Mutating a minibinder against a bacterial zinc-binding protein

The target is a zinc-binding protein from Bacteria, and the sequence shown may be one domain of it: MKKVIVLPCSGIGKPAGEIGRQAAYTLADQLRPEQCVRICLARLMIDEPDSVSLVRDNLVITLDGCPEDCARKNVERIKNKVNHAFHVTDFMNQFPELKPEGILNLGEDGSHLATRLAEHLAAEVDRLTGEGA

The binder is a 74-residue helical minibinder, which starts as: MRDYLERAKALLLRRFGDERAIEIVEELAKQGISPRKLREQVVDVILSMAMKYGVPVKELLKENFGELVREASQ

Both the complex structures and the binding outcomes described here are computed by modelling target and binder together; none of them is measured.

The target site mixes greasy and charged surface. Target residues I12, A42, M45, I46 and L104 offer hydrophobic contacts, and Y25 adds an aromatic ring. Around them sit basic residues R21, R38 and R43 and acidic residues E18, D47, E48 and E68, with the polar S10 in a loop. The starting binder covers this surface mainly with helices 2 and 3 and the loop between them, while V69 on helix 5 reaches L104. Each variant below is compared with the parent sequence, meaning the best design so far.

Problem: S73 sits near the end of helix 5, the binder's last helix. What happens with S73→P?

Solution: The variant is a much poorer predicted binder, so the parent sequence stays as it was. In the parent, S73 only grazes target residues I12 and I103, so little direct contact is at stake. With P73 the model gives no reliable placement, and its contacts can't be read. Proline fits poorly within helices, which may be part of the reason.

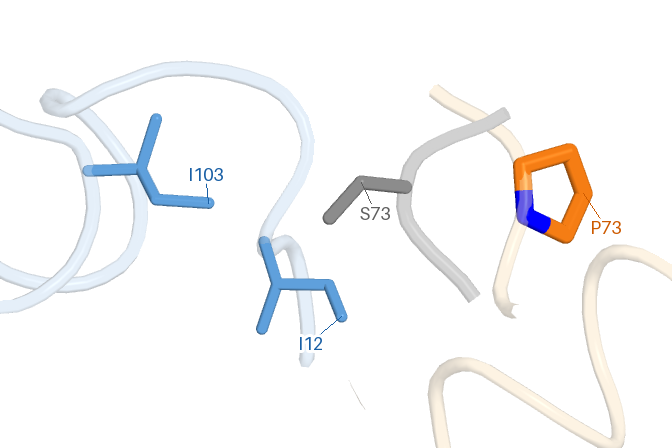
S73→P on helix 5, laid onto the parent's pose, with the old side chain in gray, the new one in orange and target residues I12 and I103 in blue. In every panel, a dashed line is a polar contact in that particular model; some don't hold up in repeat predictions, and the text doesn't count them.

Problem: M51 lies on helix 3, facing the target. What does trimming it with M51→A do?

Solution: Predicted affinity increases, and A51 is carried forward into the parent sequence. Both the long methionine and the small alanine touch target residue Y25. Elsewhere, binder E40 gains contact with I12, while K37 loses its salt bridge with E68 and D44 its hydrogen bond to S10. That tally doesn't explain the gain. At most, it suggests that a small side chain is enough beside Y25.

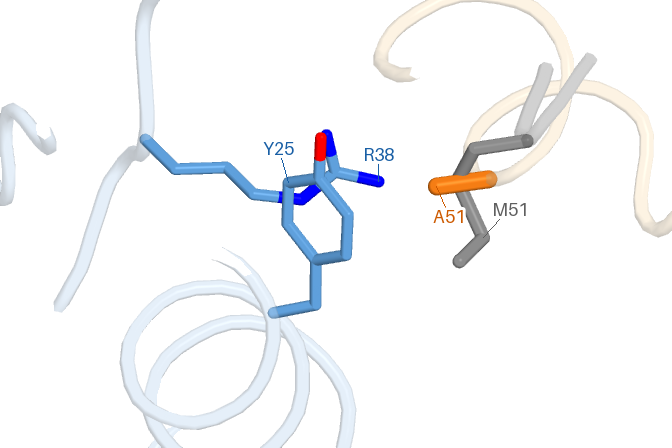
M51→A on helix 3, with target residues Y25 and R38.

Problem: E27 is on helix 2. Does it matter if the acid gets shorter, as in E27→D?

Solution: Predicted binding is essentially unchanged, and the parent sequence keeps E27. Glutamate and aspartate both rest against target residue I46 here. They carry the same charge and differ by one carbon in length, which probably accounts for the similar result.

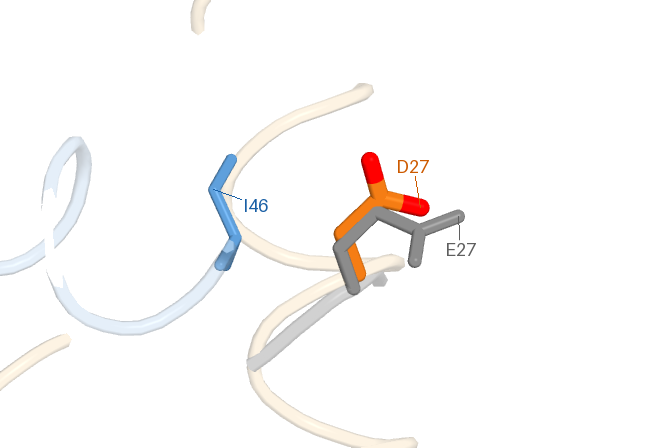
E27→D on helix 2, with target residue I46.

Problem: This variant has two mutations, I33→K in the loop between helices 2 and 3, and E40→Q on helix 3. How does the pair fare?

Solution: The pair is predicted to impair binding severely, and neither mutation is kept. I33 sits against target residue M45, a contact that K33 almost loses, whereas Q40 still touches I12 as E40 did. Around them, D44 gives up its salt bridge with R21 and Q41 its hydrogen bond to S10, although D44 gains one to S10. A charged lysine is a poor match for greasy M45, which may contribute, but the two mutations can't be separated here.

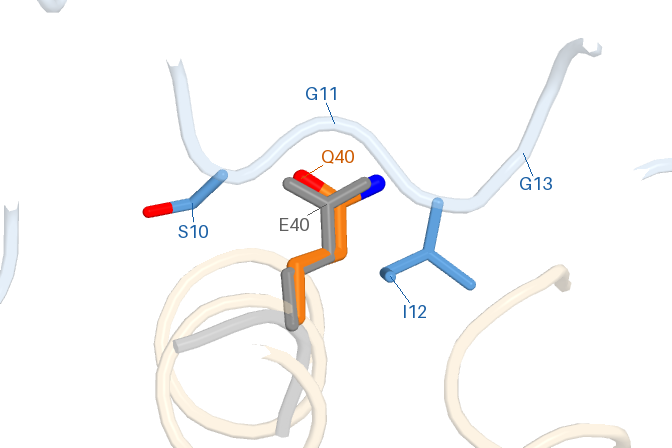
E40→Q on helix 3, with target residues S10, G11, I12 and G13.

Problem: K37 is near the start of helix 3. Is arginine any different from lysine there, in K37→R?

Solution: The variant is predicted to bind about as well as the parent sequence, which is retained. K37 has no steady target contact in this parent, while R37 forms a salt bridge with target residue E68. The added pairing brings no visible benefit, perhaps because the positive charge was already present near E68.

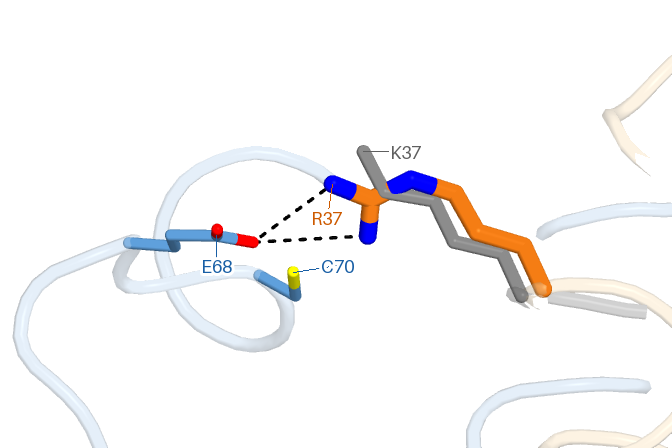
K37→R on helix 3, with target residues E68 and C70.

Problem: D44 occupies the middle of helix 3. Can a histidine stand in for the acid, in D44→H?

Solution: Predicted binding is far weaker, so D44 stays. The aspartate touches target residue S10 and forms a salt bridge with R21. H44 touches S10, R21 and C40, so it makes more contacts but loses the salt bridge. The likely cost is the negative charge that answers R21.

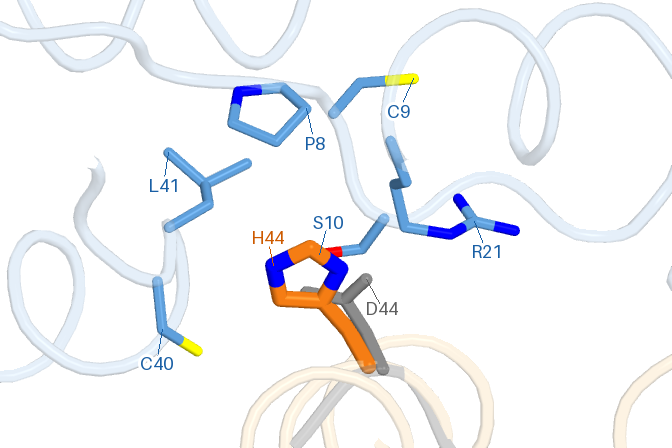
D44→H on helix 3, with target residues P8, C9, S10, R21, C40 and L41.

Problem: L47 lies one helical turn beyond D44. Does its shape matter, as tested by L47→I?

Solution: The mutation is predicted to weaken binding, and the parent sequence is unchanged. Leucine and isoleucine both lie against target residues R21 and L104, so the direct contacts look alike. The one listed loss is E40's contact with I12. Isoleucine is as greasy as leucine but branches differently, so the site may be sensitive to shape here.

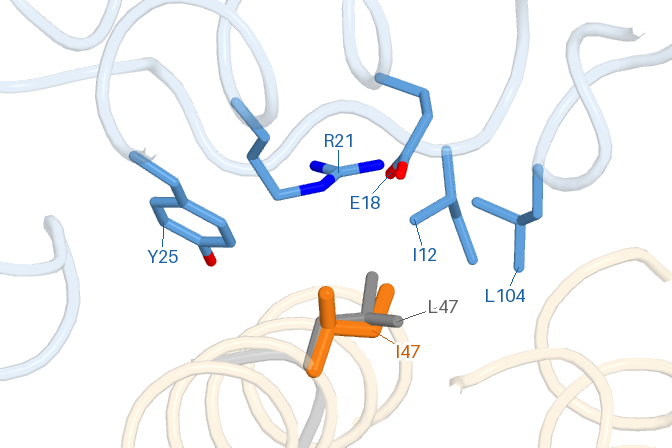
L47→I on helix 3, with target residues I12, E18, R21, Y25 and L104.

Problem: I24 is on helix 2. How much of its side chain is needed, judging by I24→A?

Solution: This is a poorer predicted binder, and I24 remains in the parent sequence. Isoleucine covers target residues R43 and I46, while A24 only brushes R43, I46 and E48. D44 also loses its salt bridge with R21, though it gains a hydrogen bond to S10, and Q41 and S48 pick up contacts with A42 and C40. The simplest inference is that alanine is too small to fill this spot.

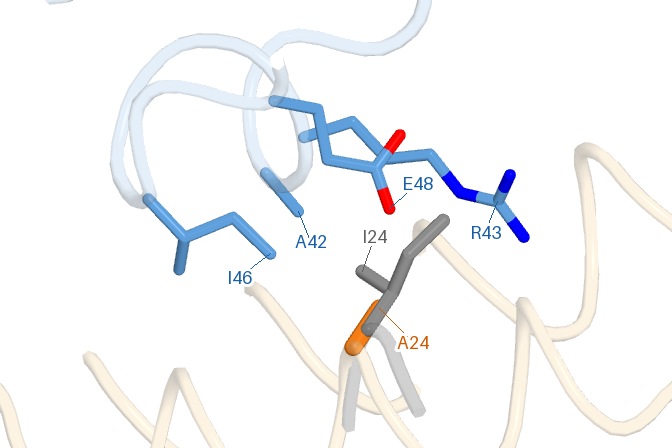
I24→A on helix 2, with target residues A42, R43, I46 and E48.

Problem: R20 sits early in helix 2. What follows from replacing it with a large aromatic, R20→W?

Solution: Predicted affinity falls drastically, and the mutation is dropped. In the parent sequence R20 lies against target residue E48 and forms a salt bridge with it. The model offers no dependable pose for W20, so its new contacts are unknown. Tryptophan has no charge to offer E48, which may be one part of the problem.

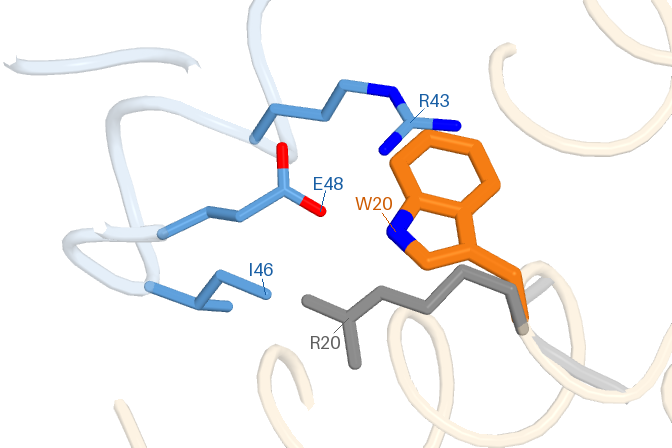
R20→W on helix 2, laid onto the parent's pose, with target residues R43, I46 and E48.

Problem: Here Q31→R, in the loop after helix 2, comes together with K58→S on helix 4. What does the pair do?

Solution: The pair is predicted to improve binding, and both mutations join the parent sequence. Q31 touches target residue I46. R31 keeps that contact and adds a hydrogen bond to the backbone of I46 and a salt bridge with D47. K58 barely meets N105, and S58 has no steady contact at all. Q41 also gains a hydrogen bond to the backbone of A42. The new positive charge beside D47 is a plausible source of the gain, but K58→S was not tested alone.

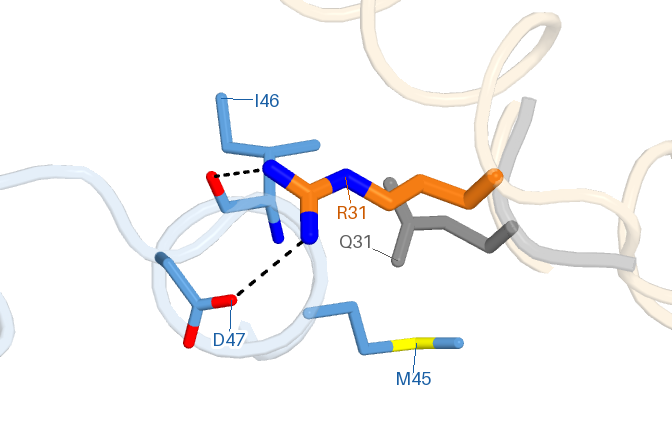
Q31→R in the loop after helix 2, with target residues M45, I46 and D47.

Problem: Two mutations on helix 3 arrive together, E40→D and K52→R. Are these like-for-like charges interchangeable?

Solution: Not as a pair, since predicted binding is weaker and the parent sequence stands. E40 makes a hydrogen bond to target residue S10 and touches S10, G11 and I12, whereas D40 keeps only I12. K52 barely reaches R38, and R52 ends up near R43, a like charge. The shorter acid may fall short of S10, but the share of each mutation is unknown.

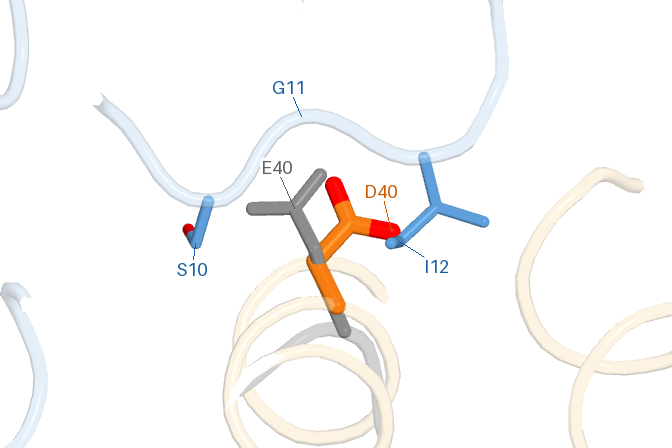
E40→D on helix 3, with target residues S10, G11 and I12.

Problem: Position 20 lies between target residues of opposite charge. What if its own charge is reversed, with R20→E?

Solution: The variant is predicted to bind worse, so R20 is kept. R20 pairs with target residue E48 but sits close to R43, a like charge. E20 does the reverse, pairing with R43 and crowding E48. E40 also loses its hydrogen bond to S10, while D44 gains one. Since either residue makes one favorable and one unfavorable charge pairing, the contacts don't clearly explain the preference for arginine.

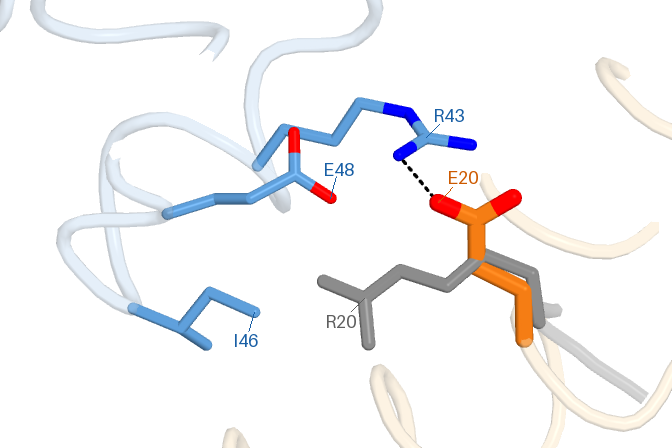
R20→E on helix 2, with target residues R43, I46 and E48.

Problem: L47 on helix 3 has both a basic and a greasy neighbor on the target. Would an acid serve there, as in L47→E?

Solution: Predicted affinity decreases by a wide margin, and L47 stays. Leucine touches target residues R21 and L104. E47 forms a salt bridge with R21 but loses L104 and comes close to E18, another acid. E40 also gives up its hydrogen bond and contact with S10, while L28, K37 and Q41 gain contacts with M45, C70 and L41. The salt bridge evidently doesn't make up for the rest, probably because a charged side chain suits L104 badly.

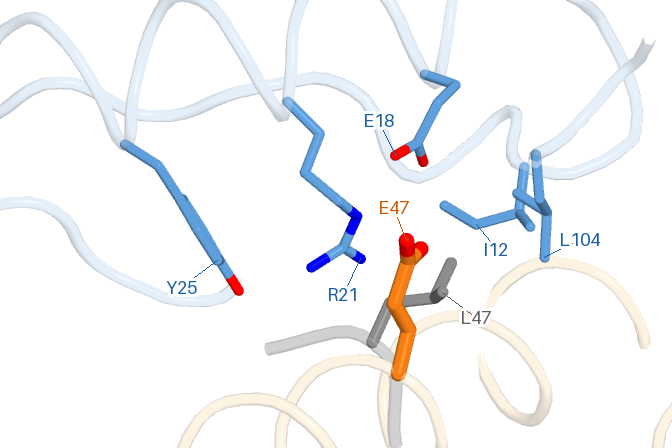
L47→E on helix 3, with target residues I12, E18, R21, Y25 and L104.

Problem: Back on helix 2, can position 24 take a different greasy side chain of the same size, with I24→L?

Solution: Predicted binding is weaker again, and the parent sequence keeps isoleucine. L24 holds the contacts that I24 makes with target residues R43 and I46, and it even adds A42. The only listed loss is E40's hydrogen bond to S10. Contact counts would not foretell this result, so the shape of the side chain may matter.

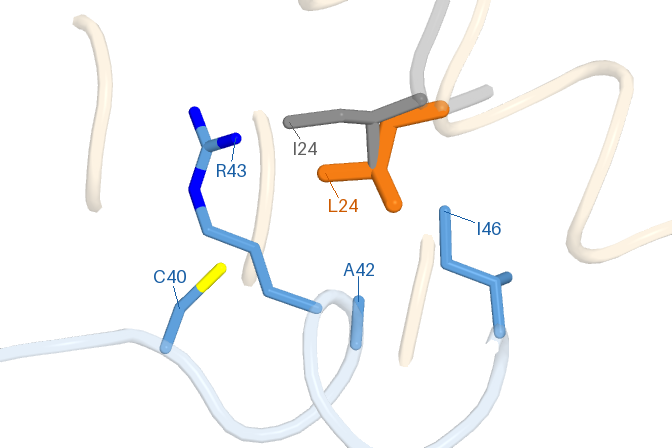
I24→L on helix 2, with target residues C40, A42, R43 and I46.

Problem: S48 is on helix 3, near a basic residue of the target. What does a negative charge do there, in S48→D?

Solution: The variant is a better predicted binder, and D48 enters the parent sequence. S48 only skims target residues Y25, R38 and C40. D48 forms a salt bridge with R38 and sits against C40, and its backbone makes a hydrogen bond to Y25. E40 loses its hydrogen bond to S10, yet the balance is favorable. Matching an acid to basic R38 is the likeliest reason.

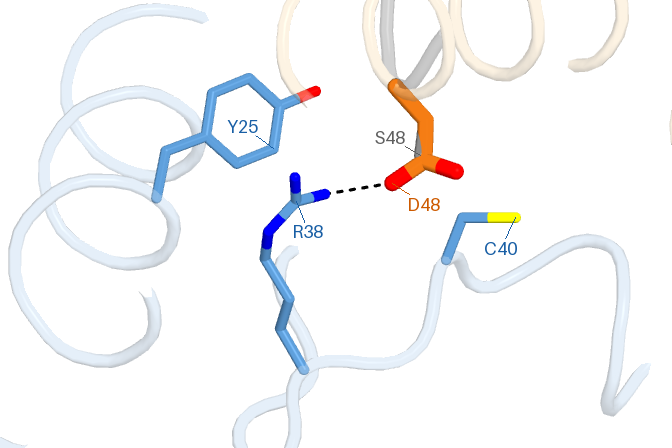
S48→D on helix 3, with target residues Y25, R38 and C40.

Problem: L28→M on helix 2 is now combined with L47→E on helix 3. Does the pair work in the updated parent sequence?

Solution: It is predicted to bind far worse, and both leucines remain. M28 touches target residues A42 and I46 just as L28 does. E47 again swaps contact with L104 for a salt bridge with R21 and a position close to E18. R20 loses its contact with E48, and Q41 its hydrogen bond to S10. The large drop resembles that of L47→E alone, so E47 is a likely cause, but the effect of M28 remains unknown.

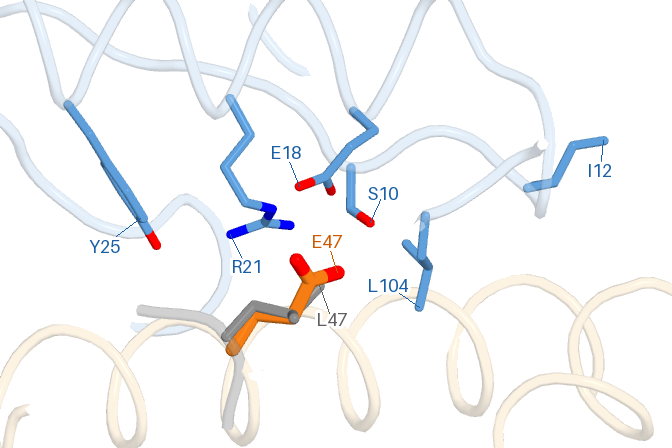
L47→E on helix 3, with target residues S10, I12, E18, R21, Y25 and L104.

Problem: R31, in the loop, now faces target residue D47. Would the other long basic side chain do as well, in R31→K?

Solution: There is no real change in predicted affinity, and the parent sequence keeps arginine. K31 preserves the salt bridge with D47 and the contact with I46, losing only the hydrogen bond to the backbone of I46. Positive charge is common to both residues and may be what counts most here.

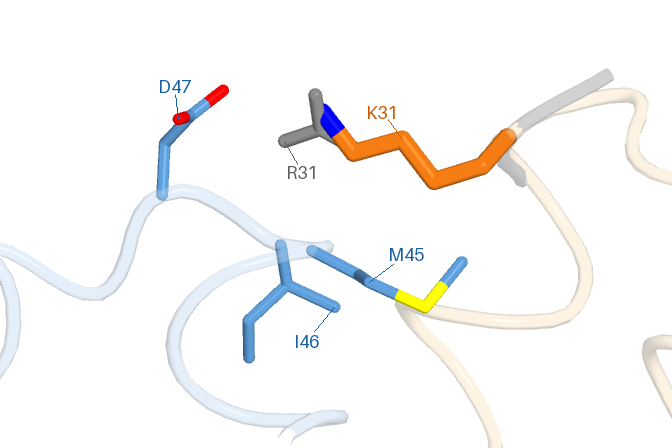
R31→K in the loop after helix 2, with target residues M45, I46 and D47.

Problem: The last pair joins L28→Y on helix 2 with V69→S on helix 5. How does the interface respond?

Solution: Predicted binding is much weaker, and neither mutation is adopted. Y28 keeps the contacts of L28 with target residues A42 and I46 and adds M45. V69 rests against L104, which S69 scarcely reaches. Further off, I33 loses M45, D44 loses its salt bridge with R21, and D48 loses its backbone hydrogen bond to Y25. Small, polar serine is a weak partner for L104, but the pair doesn't show which mutation does the damage.

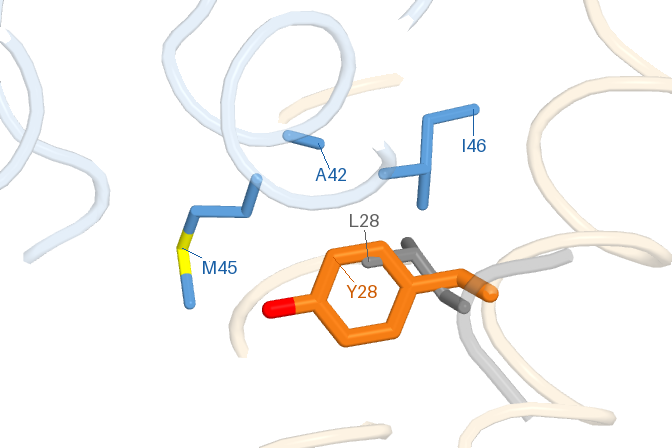
L28→Y on helix 2, with target residues A42, M45 and I46.

The best design overall carries M51→A, Q31→R, K58→S and S48→D, and it is predicted to bind far better than the starting binder: MRDYLERAKALLLRRFGDERAIEIVEELAKRGISPRKLREQVVDVILDMAAKYGVPVSELLKENFGELVREASQ

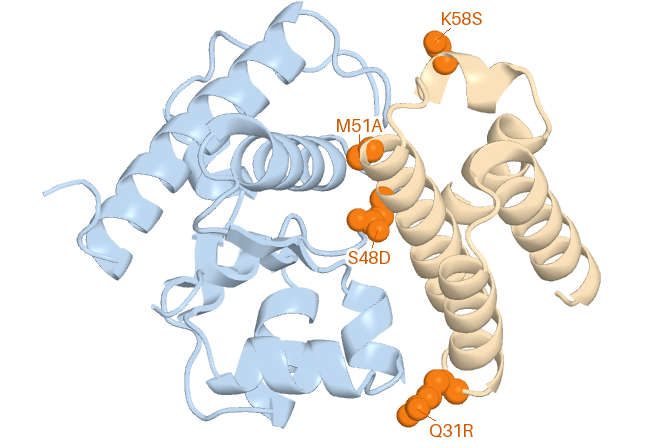
The whole final complex, with the target in pale blue, the binder in pale orange and the side chains that differ from the start as orange spheres.

What does this target want from a binder? The predictions favor a greasy core framed by well-placed charges. Position 24 favors isoleucine over both alanine and leucine, and position 47 favors leucine over isoleucine and, by a wider margin, over glutamate. L28, I33 and V69 supply hydrophobic contacts to A42, I46, M45 and L104. Keeping them greasy is the cautious choice, though their replacements were tried only alongside other mutations.

Charge needs to match the target residue by residue. An acid is favored at position 44, facing R21, and at position 48, facing R38. Arginine is favored at position 20, near E48, over glutamate or tryptophan. At position 31, arginine and lysine perform alike beside D47, and the case for either over glutamine is good but rests on a paired change. Glutamate at position 40 looks worth keeping, with the same caution.

Some positions are more forgiving. Position 27 accepts either acid, position 37 accepts either basic residue, and alanine is favored over methionine next to Y25. The things to avoid are an acid at position 47, where a salt bridge with R21 doesn't rescue binding, the loss of the acid at position 44, and a proline near the end of helix 5. A longer contact list is no guarantee either: H44 and L24 both touch more of the target than the residues they replace, and both are predicted to bind worse.